The target was the damage-inducible protein DinB from Bacillaceae: MFRQMEDFVHVWERETAQTSKLLSYLSDESLSQKVAPDHFTLEKLGVHLSQAITFMMSSAGLDLAPLEEHDAYNANEIKALYEQTANGFVRVLQEQWNDEKLSETTTFFGSETTYGSILYLLLQHQTHHRGQMTVLMRQAGLTVPGMVGPSREEWAAMKG

The starting binder was an antibody Fv (chains numbered sequentially, with H: for heavy, L: for light and no prefix for target residues): VH: QVQLVQSGAEVKKPGASVKVSCKASGYTSTYSPVNWVRQAPGQGLEWMGDILPGTGNAQYDKKFQGRVTMTRDTSISTAYMELSRLRSDDTAVYYCARIQQEKKKSSLMEVWGQGTTVTVSS VL: DIQMTQSPSFLSASVGDRVTITCRASQGVKRRLAWYQQKPEKAPKRLIYAASNLQSGVPSRFSGSGSGTEFTLTISSLQPEDFATYYCQQLYDFPPTFGQGTKLEIK

Here is the predicted structure of the unmutated complex.
């Protein structure tokens, strides 16, 4: 997985820019959208992107300050929380971990792994939940921007 | 060797602004935060803020919020700190600093600029 | 803001002495504490990070210990070049605050 911090940070910068872009398309009206009763709403998924960063990386031994949480979030607050959390994480990461740390082994939720692999797992987890959000956003009638690749609308515009 | 070279000393009047530059030379990380720390004559160190060079994301101590702006130009490996509405108690030496990993050793190191003296007097 | 208090503020010692400087945080900061050395008219130099990790190139006579709210910088055998002002800094909570400094002078 990651063996150089510079590689992770470059990927993280692109990922956070994409996630921030996605979150800018949320509306307050869409936040109650869910796929089924008793499943996460769009609001909870959006907040979870930030919660997962703090939870996973603190569990990996990174000394992060606790996430400041609220009972409810509007669309702008979800985006602001994410940007604060994602940028704060990468500052602390660079203070505490170097390339040598990334190759070290540890136990993470019962499995042997490396710290570089935990960073990769964080990216996978973020991408997974972001994908769930794009589906809910479509169901709520929102425009959904391209993430890893062009959106349906962006493909159509390219064909002209 | 990594070096941080700051712009020269400045003398300013109250109410003016000052912009201090911090240029990286040698091998440098393109991603690590650039910190700004000041020290008034005979006083201790005071952290002002930092900036992430990759995104331009900056954060400031509340004492300077509204008066300080931190920017960077990645094409010339230079960070900037601008402090506006200067007061006599802003007279200080202003430092930039970064934590960087030495490429060949994988050890963390911290590099400081030489400091920029800003004198605010009427 | 987390307040960092150093003791003593001023210390006089002789070459060869063992010197101890203490830093106390107003709240727990885990192990996110650094120690700095600053000589007159020079930029600070980081000696210790993460409470006890020695920076590359820093002499082994320097050591750091502690966690939570109380931290110690120790110089096991003081050398002429160690006369300086020493600062701690917490990096646990925003903003990352410095202690007021400890000036170490030759007796």
């Amino acid at each position: 997985m990651f063996r150089q911090m510079e590689d992770f940070v470059h990927v993280w910068e692109r990922e956070t820019a994409q996630t921030s872009k996605l979150l800018s398309y949320l509306s307050d009206e869409s936040l109650s959208q869910k796929v089924a009763p008793d499943h996460f709403t769009l609001e909870k998924l959006g907040v979870h992107l930030s919660q997962a960063i703090t939870f996973m990386m603190s569990s990996a031994g990174l000394d992060l300050a606790p996430l400041e949480e609220h009972d409810a979030y509007n669309a702008n607050e979800i985006k602001a929380l994410y940007e604060q959390t994602a940028n704060g994480f990468v500052r602390v990461l660079q203070e505490q971990w170097n390339d040598e740390k990334l190759s070290e082994t540890t136990t993470f939720f019962g499995s042997e792994t490396t710290y570089g692999s935990i960073l990769y797992l964080l990216l996978q987890h973020q991408t997974h939940h972001r994908g769930q959000m794009t589906v809910l956003m479509r169901q709520a009638g929102l425009t959904v921007p391209g993430m890893v690749g062009p959106s349906r609308e962006e493909w159509a515009a390219m064909k002209g | 060797q990594v070096q941080l070279v700051q712009s020269g000393a400045e003398v300013k009047k109250p109410g003016a602004s000052v912009k201090v530059s911090c240029k990286a030379s040698g091998y440098t990380s393109t991603y690590s935060p650039v910190n700004w720390v000041r020290q008034a004559p005979g006083q201790g160190l005071e952290w002002m803020g930092d900036i992430l060079p990759g995104t331009g994301n900056a954060q400031y101590d509340k004492k300077f919020q509204g008066r300080v702006t931190m920017t960077r130009d990645t094409s010339i490996s230079t960070a900037y700190m601008e402090l506006s509405r200067l007061r006599s108690d802003d007279t200080a030496v202003y430092y930039c600093a970064r934590i960087q990993q030495e490429k060949k050793k994988s050890s963390l190191m911290e590099v400081w600029g030489q400091g920029t003296t800003v004198t605010v007097s009427s | 803001d987390i307040q960092m208090t150093q003791s003593p503020s001023f210390l006089s010692a002789s070459v060869g002495d063992r010197v101890t400087i203490t830093c106390r945080a107003s709240q727990g900061v885990k192990r996110r504490l650094a120690w700095y050395q600053q000589k007159p008219e020079k930029a600070p130099k980081r000696l210790i990070y993460a409470a006890s990790n020695l920076q590359s190139g820093v002499p082994s006579r320097f050591s750091g210990s502690g966690s939570g709210t109380e931290f110690t910088l120790t110089i096991s055998s003081l050398q002429p070049e160690d006369f300086a002002t020493y600062y701690c800094q917490q990096l646990y909570d925003f903003p990352p605050t410095f202690g007021q400094g400890t000036k170490l002078e030759i007796k």

All structures and binding changes described here were computed predictions, not measurements.

## Variant 1

The predicted binding verdict on H:S32T/H:S106F was steady, and the starting design was retained. The phenylalanine at H:106 kept the serine's backbone hydrogen bond to N98 and laid its ring against D99 and E100. The threonine at H:32, however, lost the backbone hydrogen bond to Q94. A gain and a loss may have cancelled, or neither may have mattered much.

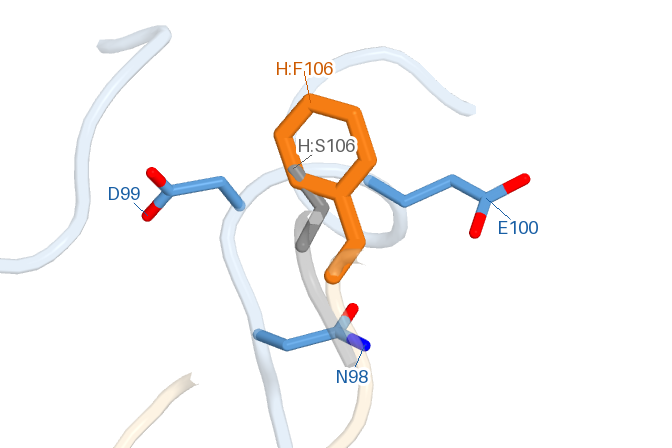
H:S106F is shown with the old side chain in gray, the new one in orange, and target residues N98, D99 and E100 in blue. Only one of the repeated predictions is pictured each time, with dashes for its possible hydrogen bonds; only those that persist from model to model count as bonds in the text.

## Variant 2

Applied to the starting design, H:T55Q/H:Q101S strongly disfavored predicted binding and was discarded. H:T55 had rested against E13, while H:Q101 had lain against N98 and D99 and hydrogen-bonded to both the backbone and side chain of D99. Serine is probably too short to make the same bonds, but the variant could not be placed reliably on the target, so neither replacement could be singled out.

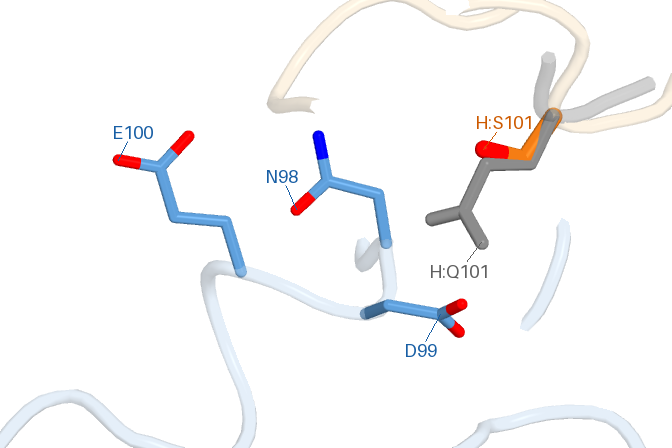
H:Q101S is shown beside target residues N98, D99 and E100.

## Variant 3

Relative to the starting design, H:S106K/L:L91K strengthened the modelled association with the target, and both replacements were carried forward. H:K106 preserved the backbone hydrogen bond to N98, and its longer side chain reached E100. L:K91 only grazed E95, against which the leucine had packed. Added positive charge might suit this acidic surface, but neither lysine formed a salt bridge, and the contacts did not reveal which one helped.

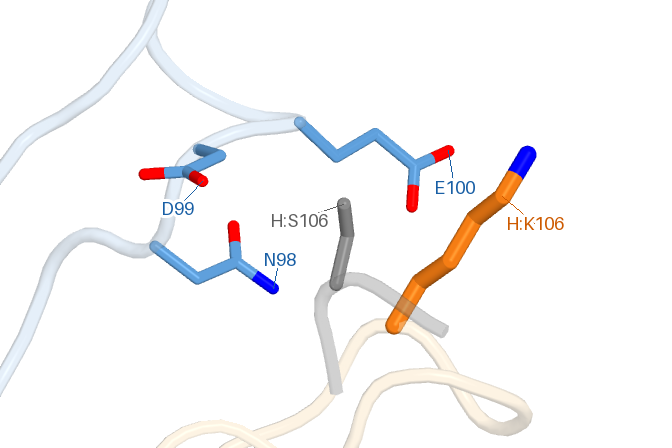
H:S106K is shown with target residues N98, D99 and E100.

## Variant 4

In essence, H:Q59E/H:S107T pushed predicted binding downward, and the pair was dropped. The glutamate at H:59 still lay against R91 and added a salt bridge to it, while H:107 remained at the fringe of N98. These contacts did not explain the decline. One possibility is that R91, already paired with H:D50, offered too little to repay stripping water from a second carboxylate.

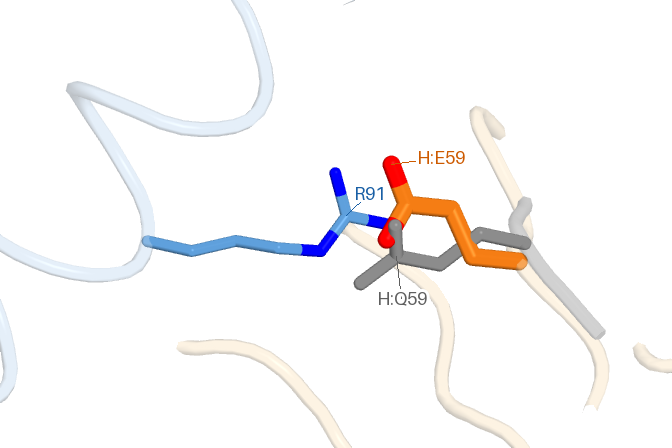
H:Q59E is shown next to target residue R91.

## Variant 5

For H:S32D/H:I51Q, the computed verdict was much worse binding, and neither replacement was kept. H:D32 made a backbone hydrogen bond to Q94, which the serine only brushed in the best design so far, while H:51 lost its marginal contact with R91. Neighbors shifted too: H:Y31 gained hydrogen bonds to H10 and Q94 but stopped packing against Q94, H:T55 left E13, and H:N57 left N87. The pair may have disturbed how two adjacent loops sat on the target helices.

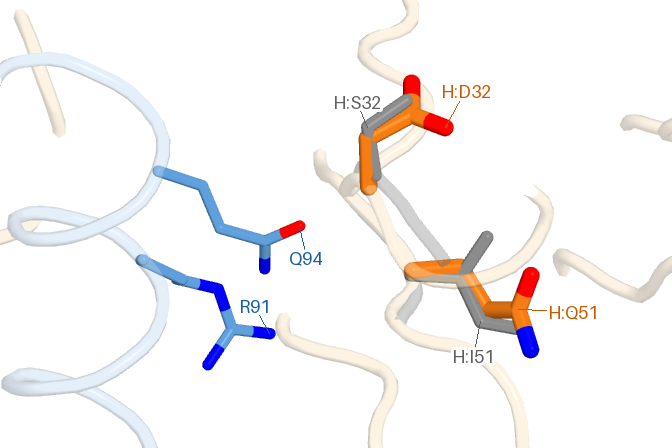
H:S32D/H:I51Q is shown with target residues R91 and Q94.

## Variant 6

Applied to the best design so far, H:Y31T favored predicted binding and was adopted. In this first heavy-chain loop, the tyrosine had spread across M5, E6, V9 and Q94. Threonine still packed against E6 and V9, and it hydrogen-bonded to Q94 through both backbone and side chain. Hydrogen bonds also appeared from H:T30 to E6 and from the H:S32 backbone to Q94. The smaller residue probably let the loop settle into better bonding geometry.

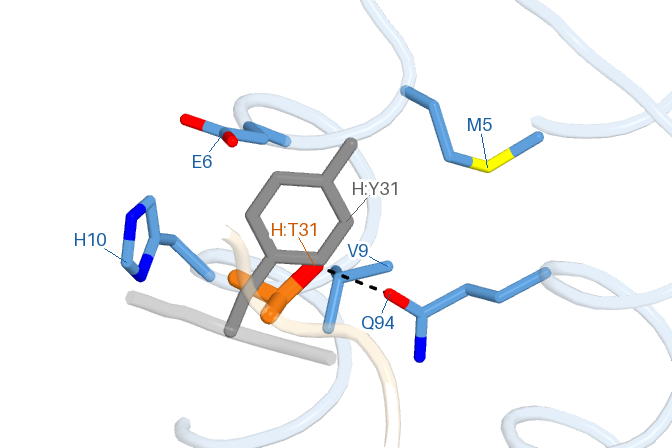
H:Y31T is shown among target residues M5, E6, V9, H10 and Q94.

## Variant 7

Relative to the best design so far, H:P33L/H:A58I weakened the predicted association and was set aside. H:L33 kept the proline's contact with R91 and gained a backbone hydrogen bond to Q94, but H:T31 and H:S32 each lost a bond to that same glutamine. H:58 stayed peripheral to R91. Proline restricts the backbone and may have held its neighbors in place, although its replacement was not tested alone.

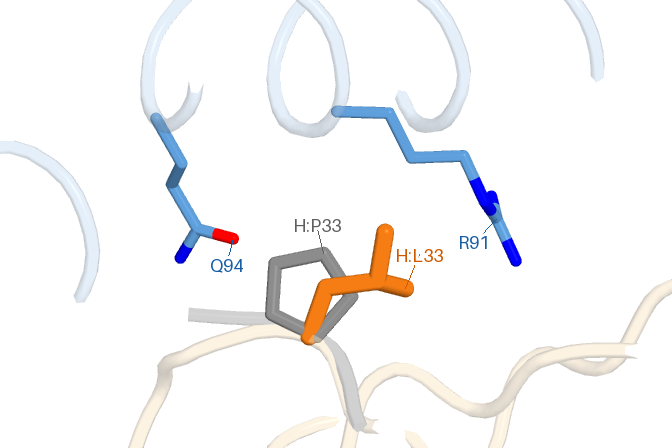
H:P33L is shown near target residues R91 and Q94.

## Variant 8

Overall, H:P33N/H:L108R drove modelled binding sharply downward, and the pair was rejected. The asparagine at H:33 largely withdrew from R91. In the third heavy-chain loop, H:L108 had lain against Q96, W97 and N98, whereas arginine packed against E95 and Q96 and hydrogen-bonded to their backbones. Both variants lacking the proline thus fared badly, consistent with a structural role, though the arginine may have contributed here.

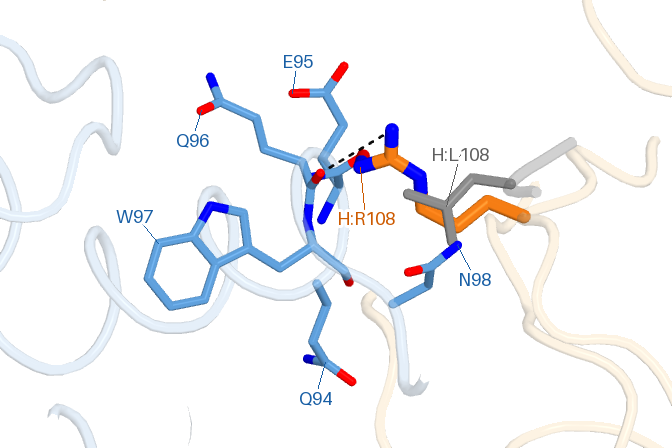
H:L108R is shown along target residues Q94 through N98.

## Variant 9

The verdict on H:T55N/L:Y92L was improved predicted binding, making this the best design so far. H:N55 maintained the contact with E13 and added a hydrogen bond to N87, so one small amide linked two target helices. L:L92 rested on A65 as the tyrosine had, and nearby L:K30 gained a hydrogen bond to the backbone of L64. Either new bond, or both, could have accounted for the gain.

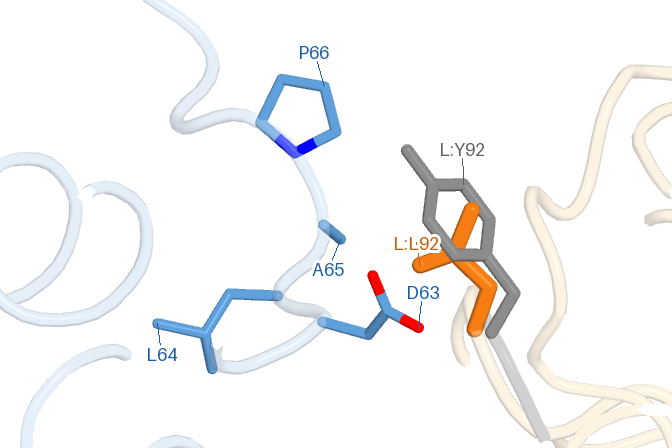
L:Y92L is shown beside target residues D63, L64, A65 and P66.

## Variant 10

Introduced into the best design so far, H:K106H was predicted to be binding-neutral, so lysine stayed. Histidine retained the backbone hydrogen bond to N98 and the packing against E100, and added a hydrogen bond to E100. Because histidine is usually uncharged, the result suggested that this position did not require a full positive charge.

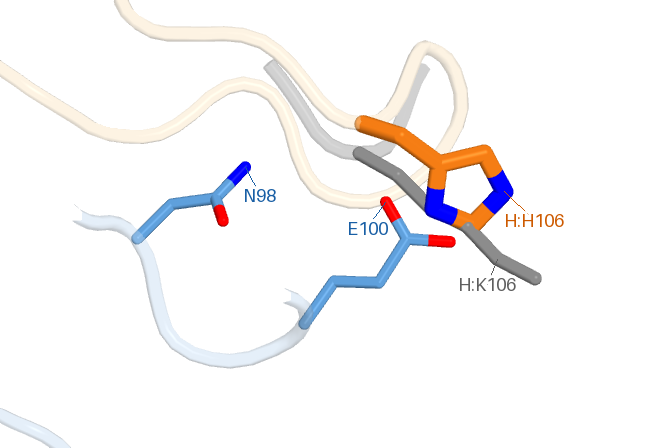
H:K106H is shown with target residues N98 and E100.

## Variant 11

Compared with the best design so far, H:T31L/H:I51D greatly weakened the computed association and was discarded. Leucine touched V9 and H10 but made neither of the threonine's hydrogen bonds to Q94. The backbone bonds from H:T30 to E6 and H:S32 to Q94 also vanished, as did the packing of H:P33 against R91. H:D51 had no lasting target contact, and a charge at this normally inward-facing position may have unsettled the loops. Both polar replacements of H:I51 accompanied large losses, though neither was isolated.

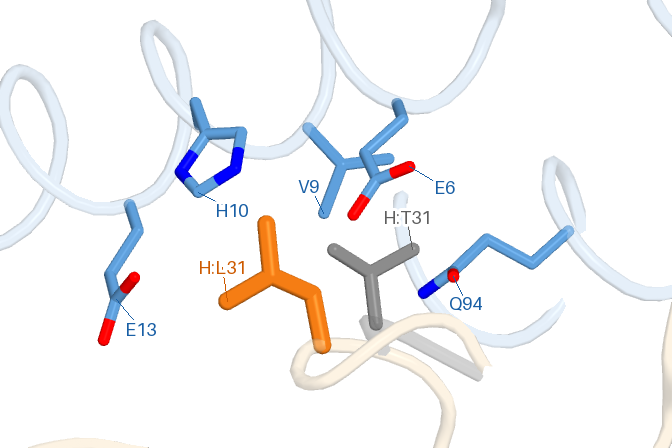
H:T31L is shown among target residues E6, V9, H10, E13 and Q94.

## Variant 12

In effect, H:K106Q/H:S107T moved predicted binding neither up nor down, and it was not adopted. Glutamine, like histidine, kept the lysine's contacts with N98 and E100 and added a hydrogen bond to E100. H:T107 again only skimmed N98. Its apparent harmlessness here pointed tentatively to H:Q59E as the source of the decline in variant 4.

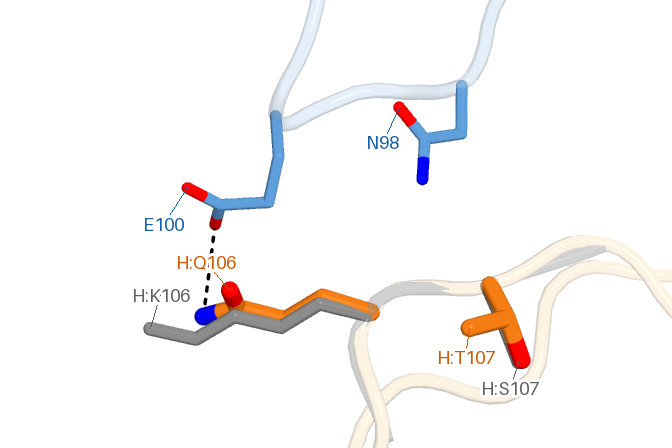
H:K106Q/H:S107T is shown near target residues N98 and E100.

## Variant 13

The modelled verdict on H:Y27L was essentially unchanged binding, and tyrosine was retained. Neither residue made a persistent contact with the target from this position early in the first heavy-chain loop. Whatever support the ring gave the loop, leucine apparently supplied about as well.

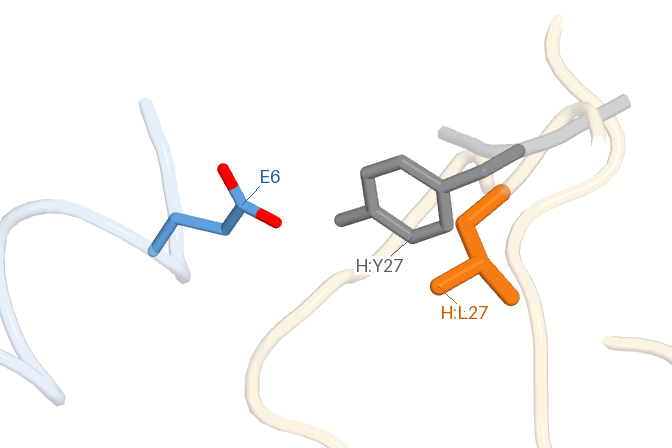
H:Y27L is shown with target residue E6.

## Variant 14

Applied to the best design so far, H:L108N was neutral for predicted binding, so leucine remained. The leucine had packed against Q96 and N98, whereas asparagine hydrogen-bonded to N98 and to the backbones of Q94, E95 and W97. H:K106 meanwhile traded its contact with E100 for a salt bridge to the target's E104. Polar groups must give up bonds to water on binding, which may explain why the new bonds brought no net benefit.

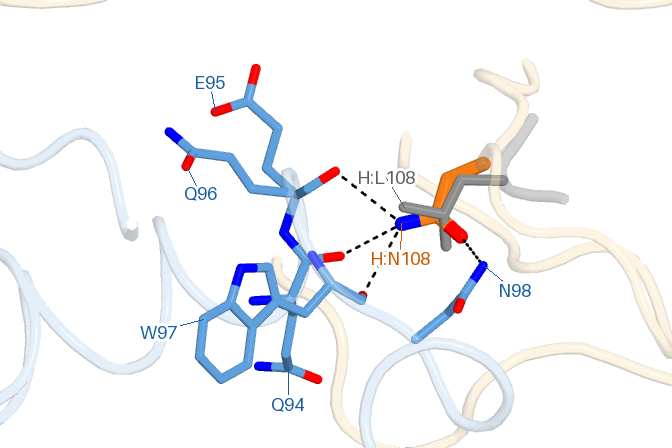
H:L108N is shown along target residues Q94 through N98.

## Variant 15

Relative to the best design so far, H:D50M/H:Q59D severely weakened the predicted association and was rejected. Both original residues had lain against R91, with H:D50 forming a salt bridge. No reliable bound arrangement emerged, so the new contacts were unknown. Methionine could not supply the lost charge, and an acid at H:59 was apparently no substitute. As variant 4 suggested, that acid may itself have been harmful.

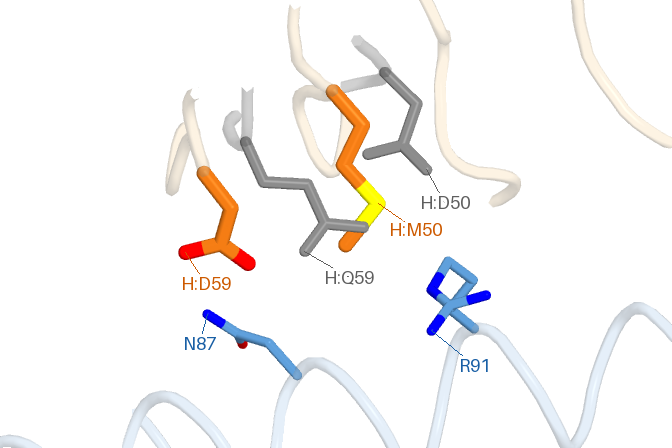
H:D50M/H:Q59D is shown beside target residues N87 and R91.

## Variant 16

Taken together, H:N57P/L:R31K pushed computed binding far downward, and neither replacement was kept. Proline preserved the contact with N87 and the backbone hydrogen bond to R91 but lacked the asparagine's side-chain bond to R91. H:N55 lost both E13 and N87, and H:T30 lost its backbone bond to E6. L:31 gave up only a glancing contact with D63, so distortion of the second heavy-chain loop by proline seemed the likelier cause.

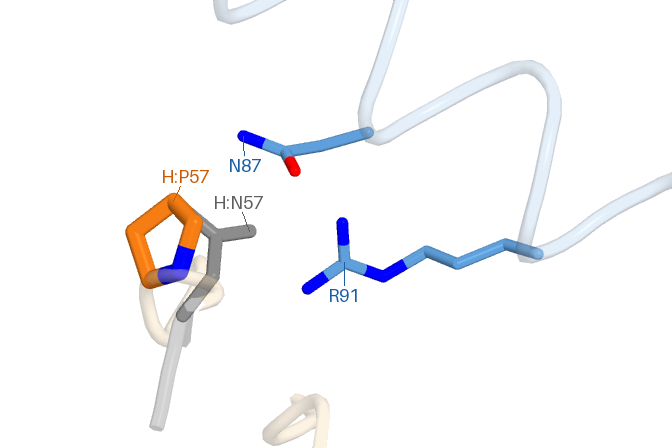
H:N57P is shown with target residues N87 and R91.

## Variant 17

The verdict on H:Q101L/L:L92V was worse predicted binding, and the pair was dropped. H:L101 packed against M5 and N98 but could not reproduce the glutamine's hydrogen bonds to D99. The shorter L:V92 left A65 and only brushed D63, while L:R32 exchanged its bond to the D63 backbone for a salt bridge with that residue and contacts with Q96. Together with variant 2, this suggested that H:Q101 mattered, although a second replacement was present each time.

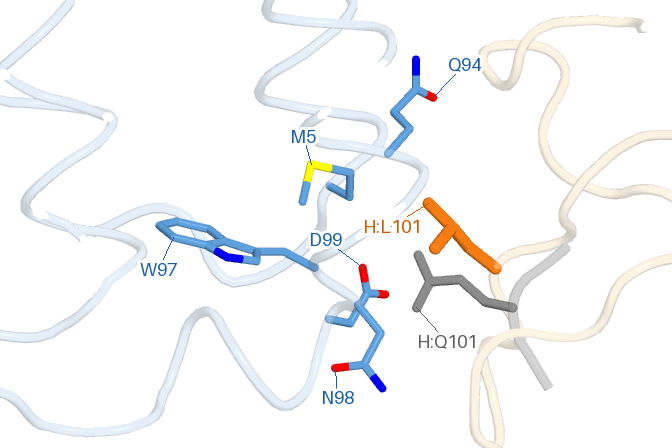
H:Q101L is shown among target residues M5, Q94, W97, N98 and D99.

## The final design

The best design overall was variant 9, which carried H:Y31T/H:T55N/H:S106K/L:L91K/L:Y92L. Its interface was modelled with confidence, and it was predicted to bind far better than the starting design.

Its sequence was: VH: QVQLVQSGAEVKKPGASVKVSCKASGYTSTTSPVNWVRQAPGQGLEWMGDILPGNGNAQYDKKFQGRVTMTRDTSISTAYMELSRLRSDDTAVYYCARIQQEKKKKSLMEVWGQGTTVTVSS VL: DIQMTQSPSFLSASVGDRVTITCRASQGVKRRLAWYQQKPEKAPKRLIYAASNLQSGVPSRFSGSGSGTEFTLTISSLQPEDFATYYCQQKLDFPPTFGQGTKLEIK

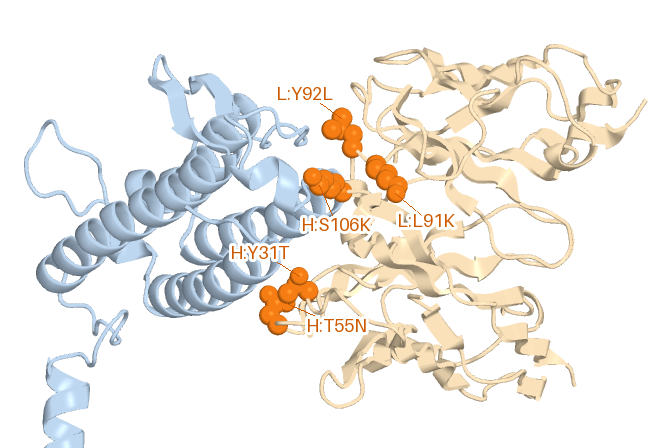
The final complex is shown with the target in pale blue, the binder in pale orange, and the side chains that differ from the start as orange spheres.

## What DinB wanted from a binder

The predictions favored heavy-chain loops fitted closely around R91 and Q94. The clearest preference, and the only gain traced to a single replacement, was for a small, hydroxyl-bearing threonine at H:31 bonded to Q94. Around R91, they favored an acid at H:50, proline at H:33 and neutral amides at H:57 and H:59. Asparagine at H:55 reached N87, and glutamine at H:101 supplied a long polar side chain for D99. These preferences rested on paired replacements, as did those for lysine at L:91 and leucine at L:92. H:L52, against N87, V90 and R91, and L:R32, paired with E95, also lined the interface but were never varied.

There was more freedom elsewhere: lysine, histidine or glutamine served at H:106, leucine or asparagine at H:108, and tyrosine or leucine at H:27. The predictions argued against bulky residues at H:31, polar residues at H:51, proline at H:57, an acid at H:59, and removal of H:P33, H:D50 or H:Q101. An added hydrogen bond or salt bridge did not by itself ensure better predicted binding, especially when neighboring contacts were lost.